Interviewer: The target is a DUF3892 domain-containing protein: MATTIKCTARRMASGAAHEHISHLWWDRVEQSGKVLESGVCTREEMVAYIEKNGNASVWCPDRNPQLQGAWVHVHSNGRIKYVQTVADGRKTDNLLSLPQK

The starting binder is a nanobody, numbered sequentially along its chain: QVQLVETGGGLVQPGGSLRLSCTASGFTFSDYAMNWVRQAPGKGLEWLSGIRGDGGETYYADSVKGRFTISRDNAKNTLYLQMNSLQPDDTAVYFCARAGFRGFRLGLFYWGQGTQVTVSS

Folding the sequences together gives this model.
């Protein structure tokens, strides 16, 4: 069965913007919602994963659990690569609404 | 560094029971789902069971469902597998494992050395 990575929590370093997310907690989930694996990774690990596996591999739920979540994409500010959700061609802030750890 | 150490294996008669333990260090244990996997002589790896980091959900392969019970004690950084109704084809080396990243790959890359379970009359 196909699985995806669901973001569940974040850690921030040196600021409050998307480029300041240092770590992401994640669940690997089946379409049924069953959680197969869980853990934490660095921003750099998440970037590498998305670049290899594509823009339909990692997602983040909406703040409102009744709404559809958004896929996580890689972006660059010229100095570093970072992650942010995109829905309907527009950047969204789903990751910044995750619980901090 | 991540370390996983399995204990509790041994020789048991068919129908018997064993409880395996896995002690974890080098990472925040409660952040990770944990797994039991086994390898019988001359065979490939077989995933058996998994448990969420908070212990809230458990999962089992059909081959062990009803006979094996996974649990964890996050205060002791320890994962358990209670094995009941053991049969000769449960003979294997048993490993605890967790997932992680190696570059762009996510997989069960962190394992212990394993503990031998032998079921024989």
């Amino acid at each position: 069965m196909a699985t995806t990575i669901k973001c569940t929590a974040r850690r921030m370093a040196s600021g409050a913007a998307h480029e300041h997310i240092s770590h992401l907690w994640w669940d690997r989930v089946e379409q049924s919602g069953k959680v197969l694996e869980s853990g934490v990774c660095t921003r750099e690990e998440m970037v590498a994963y998305i670049e290899k596996n594509g823009n339909a591999s990692v997602w983040c739920p909406d703040r409102n659990p009744q709404l559809q979540g958004a896929w996580v994409h890689v972006h660059s500010n010229g100095r570093i690569k970072y992650v942010q959700t995109v829905a309907d061609g527009r950047k969204t802030d789903n990751l910044l609404s995750l619980p901090q750890k | 560094q991540v370390q996983l150490v399995e204990t509790g294996g041994g020789l048991v008669q068919p129908g018997g029971s064993l409880r395996l333990s896995c002690t974890a260090s080098g990472f925040t244990f409660s952040d990770y789902a944990m797994n039991w996997v086994r390898q019988a002589p001359g065979k490939g790896l077989e995933w058996l069971s998994g448990i969420r980091g908070d212990g809230g959900e458990t999962y089992y392969a059909d081959s062990v469902k009803g006979r094996f019970t996974i649990s964890r004690d996050n205060a002791k950084n320890t994962l358990y597998l209670q094995m009941n109704s053991l049969q000769p084809d449960d003979t294997a080396v048993y490993f605890c494992a967790r997932a992680g990243f190696r570059g762009f790959r996510l997989g069960l890359f962190y394992w212990g050395q394993g503990t031998q379970v032998t079921v024989s009359s």

Where do they meet?

Designer: Every structure and outcome here is computed rather than measured. The site combines target strands, including W25 to R28 and L36 to C41, with a loop at K34 and V35 and a helical stretch from E45 to N53. The binder's CDR1 lies against the strands, CDR2 reaches the loop, and CDR3 spans strands and helix.

Interviewer: What does A33G/L106A do in the first round?

Designer: It makes binding less likely, by the model, so the start remains the parent sequence, the one we build on. Binder A33 rests on target E37 and S38, and binder L106 on target I5, W26, R28 and Y49. The variant cannot be placed reliably. Lost hydrophobic packing may be responsible, but neither edit is isolated.

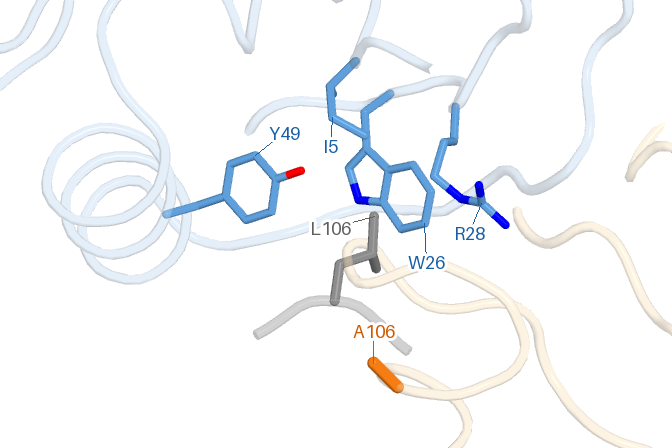
L106A overlaid on the earlier pose, with the old side chain gray, the new orange, and target I5, W26, R28 and Y49 blue. The close-ups each come from a single predicted structure, whose polar contacts are dashed; the discussion ignores those that don't recur across predictions.

Interviewer: And A33G/R105E?

Designer: This pair is predicted more likely to bind and becomes the parent sequence. In CDR1, G33 trades alanine's packing for backbone hydrogen bonds with target S38, perhaps because losing the methyl lets the chains approach. CDR3 position 105 has no lasting contact either way, so its share is unclear.

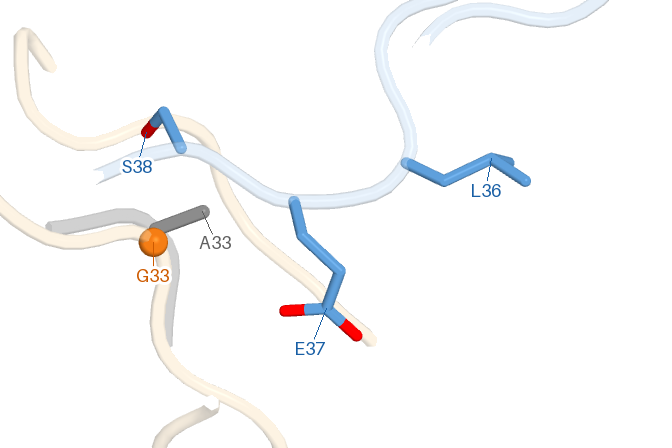
A33G beside target L36, E37 and S38.

Interviewer: How about E57T/F104G?

Designer: The model finds it far more likely to bind, and both edits carry forward. CDR2 position 57 loses only a faint touch on target V35. In CDR3, F104 leans on target A48 and K52, whereas G104 hydrogen-bonds through its backbone to target N53. Binder E105 now forms a salt bridge with target K52 and binder F101 reaches target I5, though G33 loses a bond to target S38. Glycine may let CDR3 settle differently, but the gain belongs to the pair.

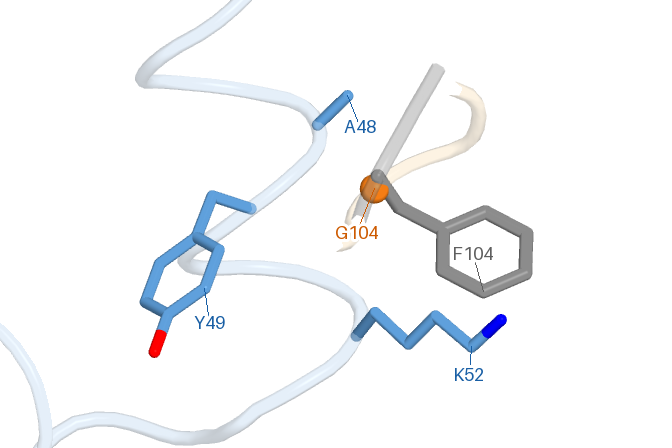
F104G beside target A48, Y49 and K52.

Interviewer: What comes of G103R/E105G?

Designer: Predicted binding becomes less likely, and the parent sequence stays. Binder R103 gains a backbone hydrogen bond to target K52, but G105 gives up the salt bridge and merely grazes target Y49. The new bond may not repay the lost charge pairing.

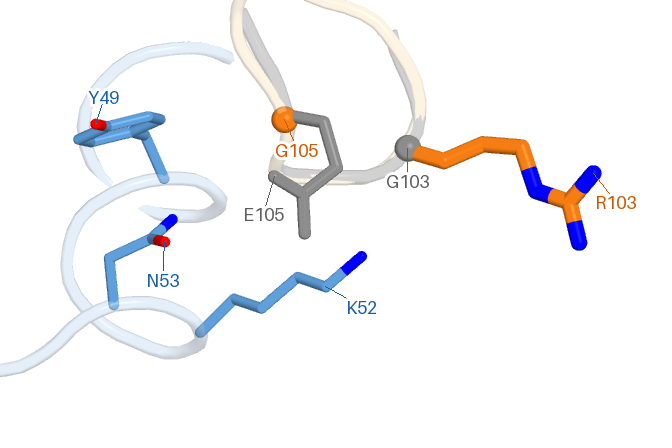
G103R/E105G with target Y49, K52 and N53.

Interviewer: And E105R/L108P?

Designer: That variant is far less likely to bind, by the model, and is dropped. Binder R105 puts a positive charge beside target K52, presumably turning attraction into repulsion. P108 loses leucine's light touch on target E37 and may constrain CDR3. Binder N35 also loses its hydrogen bond to target E37, and L106 some of its contacts, although G33 regains its lost bond.

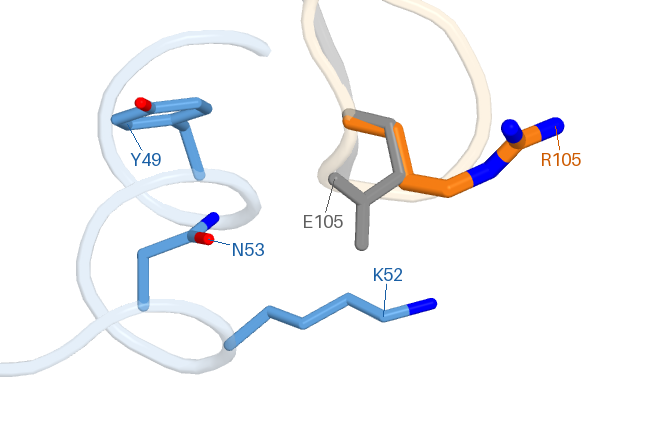
E105R near target Y49, K52 and N53.

Interviewer: What about D31Q alone?

Designer: It lowers the modelled chance of binding, so D31 stays in CDR1. Both residues rest on target W25 and hydrogen-bond to it, leaving the difference unexplained by contacts.

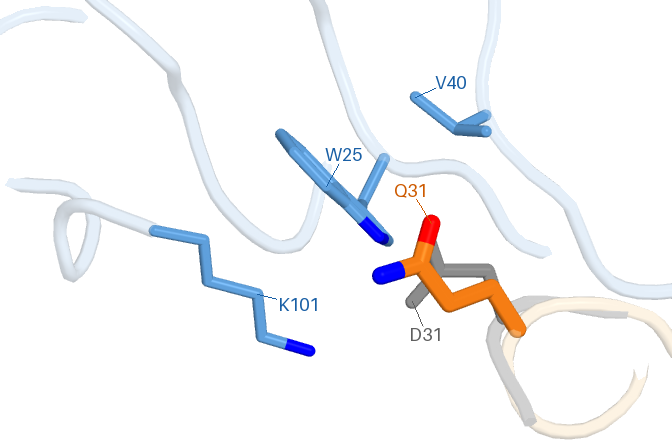
D31Q with target W25, V40 and K101.

Interviewer: How does Y59W/G104E fare?

Designer: The model rates it less likely to bind, and it is set aside. In CDR2, W59 lies against target K34 and V35 but lacks tyrosine's hydrogen bond to the V35 backbone. Binder E104 exchanges the bond to target N53 for packing on A48 and K52, while binder E105 loses its salt bridge. Either edit could be costly.

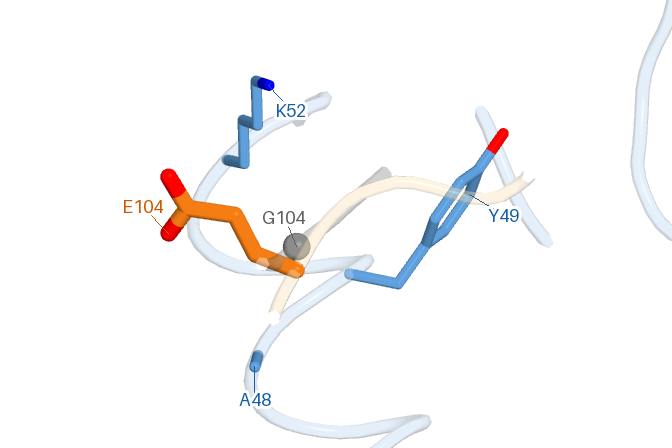
G104E beside target A48, Y49 and K52.

Interviewer: And the round with F101V/E105Y?

Designer: Binding is far less likely in the prediction, so neither is kept. The binder's smaller V101 still meets target W26, C41, E45 and Y49 but misses I5. Binder Y105 hydrogen-bonds to target K52 without offering an opposite charge. Neighbouring L106 loses its packing on target I5 and Y49, suggesting a wider loosening of CDR3.

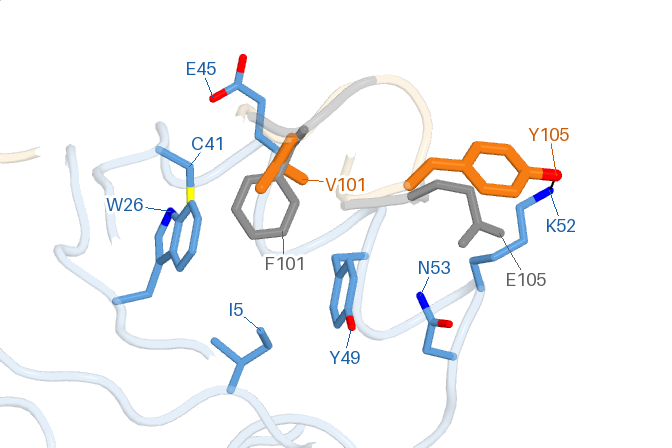
F101V/E105Y among target I5, W26, C41, E45, Y49, K52 and N53.

Interviewer: What happens with D31I/N35R?

Designer: This CDR1 pair is also rejected as far less likely to bind, by the model. Binder I31, whose side chain cannot hydrogen-bond, leaves target W25 for G39. Binder R35 loses asparagine's bond to target E37 and only brushes L36 and E37, so a nearby opposite charge does not guarantee a salt bridge.

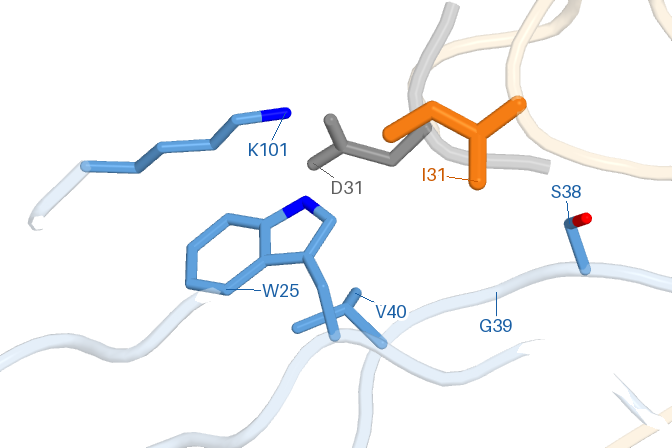
D31I with target W25, S38, G39, V40 and K101.

Interviewer: And G104S by itself?

Designer: Serine leaves the design less likely to bind in the model, so glycine stays. Binder S104 sits on target A48 and K52 instead of bonding to N53. Binder F101 slips off target I5, and binder E105 no longer lies against target K52. Even a small side chain seems to shift this loop.

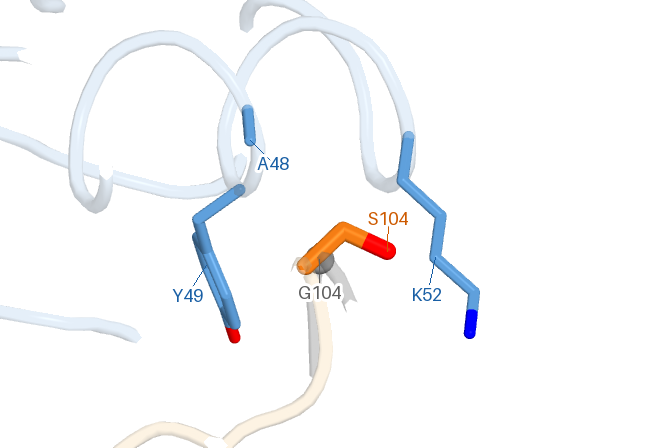
G104S beside target A48, Y49 and K52.

Interviewer: What does G33D/L106G give?

Designer: A design predicted far less likely to bind, which goes no further. It has no dependable placement, so only the old contacts guide us. Aspartate could crowd the binder's backbone pairing with target S38, while glycine removes the leucine that covers target I5, W26, R28 and Y49.

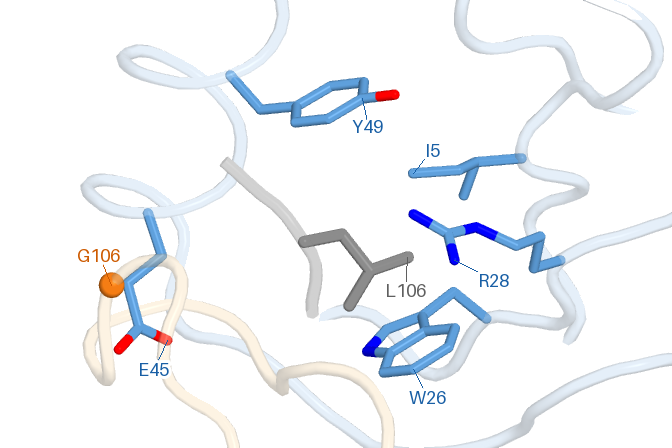
L106G overlaid on the earlier pose, with target I5, W26, R28, E45 and Y49.

Interviewer: And R52P/G104N?

Designer: It is about as likely to bind, by the model, and the parent sequence stands. In CDR2, P52 loses arginine's salt bridge to target D27 and its packing on V35. Binder N104 shifts onto target A48 and K52, much as serine does. The contacts don't explain why these losses are tolerated.

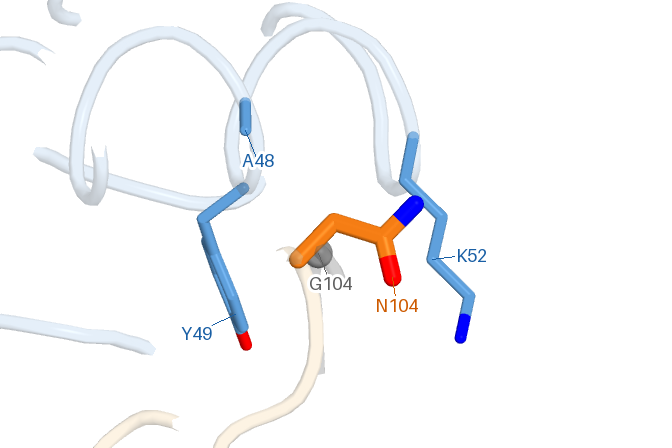
G104N beside target A48, Y49 and K52.

Interviewer: How about F101I?

Designer: The predicted chance of binding hardly moves, and F101 is retained. Isoleucine keeps the contacts with target W26, C41, E45 and Y49 but misses I5, and binder L106 loses its backbone bond to target R28. A bulky hydrophobic side chain apparently suffices without an aromatic ring.

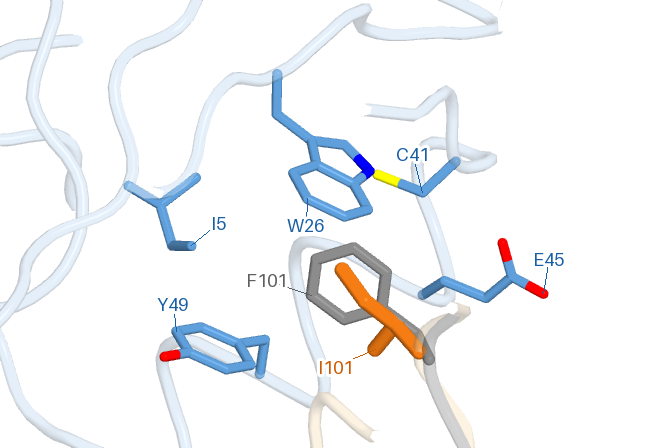
F101I among target I5, W26, C41, E45 and Y49.

Interviewer: And F101D/E105R?

Designer: The model makes that far less likely to bind, and it is discarded. No trustworthy complex emerges. Plausibly, binder D101 brings charge into a largely hydrophobic patch while R105 repels target K52, but their effects cannot be separated.

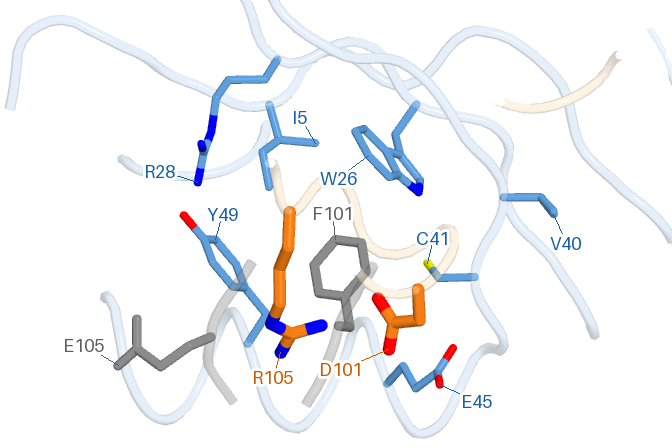
F101D/E105R overlaid on the earlier pose, with target I5, W26, R28, V40, C41, E45 and Y49.

Interviewer: What about N35Y/R52K?

Designer: Binding is computed to be far less likely, leaving the parent sequence unchanged. Binder Y35 lies on target E37 and hydrogen-bonds to the S38 backbone. The binder's new K52 keeps target V35 but loses the salt bridge to D27. Since the proline variant tolerates that loss, tyrosine's bulk may matter here, though this is unproven.

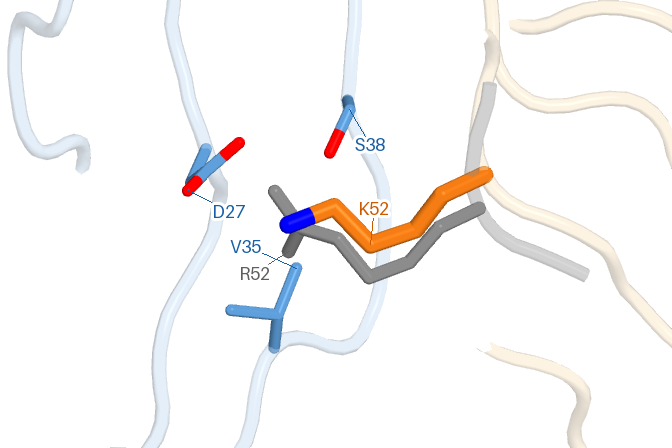
R52K with target D27, V35 and S38.

Interviewer: And N35V?

Designer: It is more likely to bind, by the model, and joins the parent sequence. Binder V35 gives up the hydrogen bond to target E37 and just skims L36. Elsewhere, binder G33 and G53 gain backbone bonds to target S38 and binder R52 settles against target D27, while Y59 loses its bond to target V35. The benefit looks indirect, with a compact side chain perhaps letting nearby residues fit more closely.

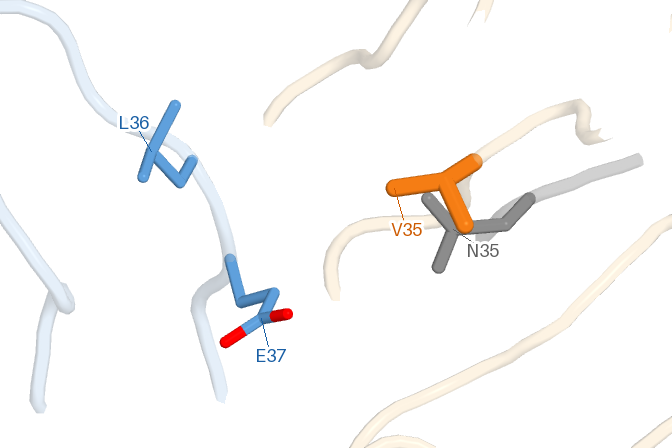
N35V beside target L36 and E37.

Interviewer: Which design ranks highest overall?

Designer: A33G/N35V/E57T/F104G/R105E, predicted far more likely to bind than the start, with a confidently modelled interface: QVQLVETGGGLVQPGGSLRLSCTASGFTFSDYGMVWVRQAPGKGLEWLSGIRGDGGTTYYADSVKGRFTISRDNAKNTLYLQMNSLQPDDTAVYFCARAGFRGGELGLFYWGQGTQVTVSS

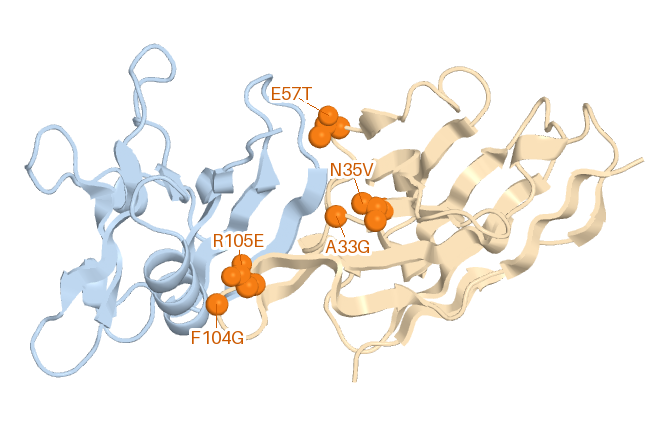
The final complex, with the target pale blue, the binder pale orange, and side chains that differ from the start as orange spheres.

Interviewer: So what does this target want from a binder?

Designer: The predictions favor bulky hydrophobic residues in CDR3, phenylalanine or isoleucine at 101 and leucine at 106, covering the patch around target W26 and Y49. Between them, they favor glycine at 104, bonding through its backbone to target N53, and glutamate at 105, facing target K52.

Along the strands, they favor binder D31 against target W25, binder G33 paired with target S38, and a compact valine at binder position 35. Binder Y32 covers target G39 and V40 but is never varied. In CDR2, Y59 lies along target K34 to L36, and R52 pairs with target D27, though that bridge may be dispensable.

On the binder, they disfavor glutamine at 31 and serine at 104. With less certainty, because these edits come in pairs, they also argue against trimming L106, placing aspartate at 33 or 101, removing the negative charge at 105, or putting a large side chain at 35.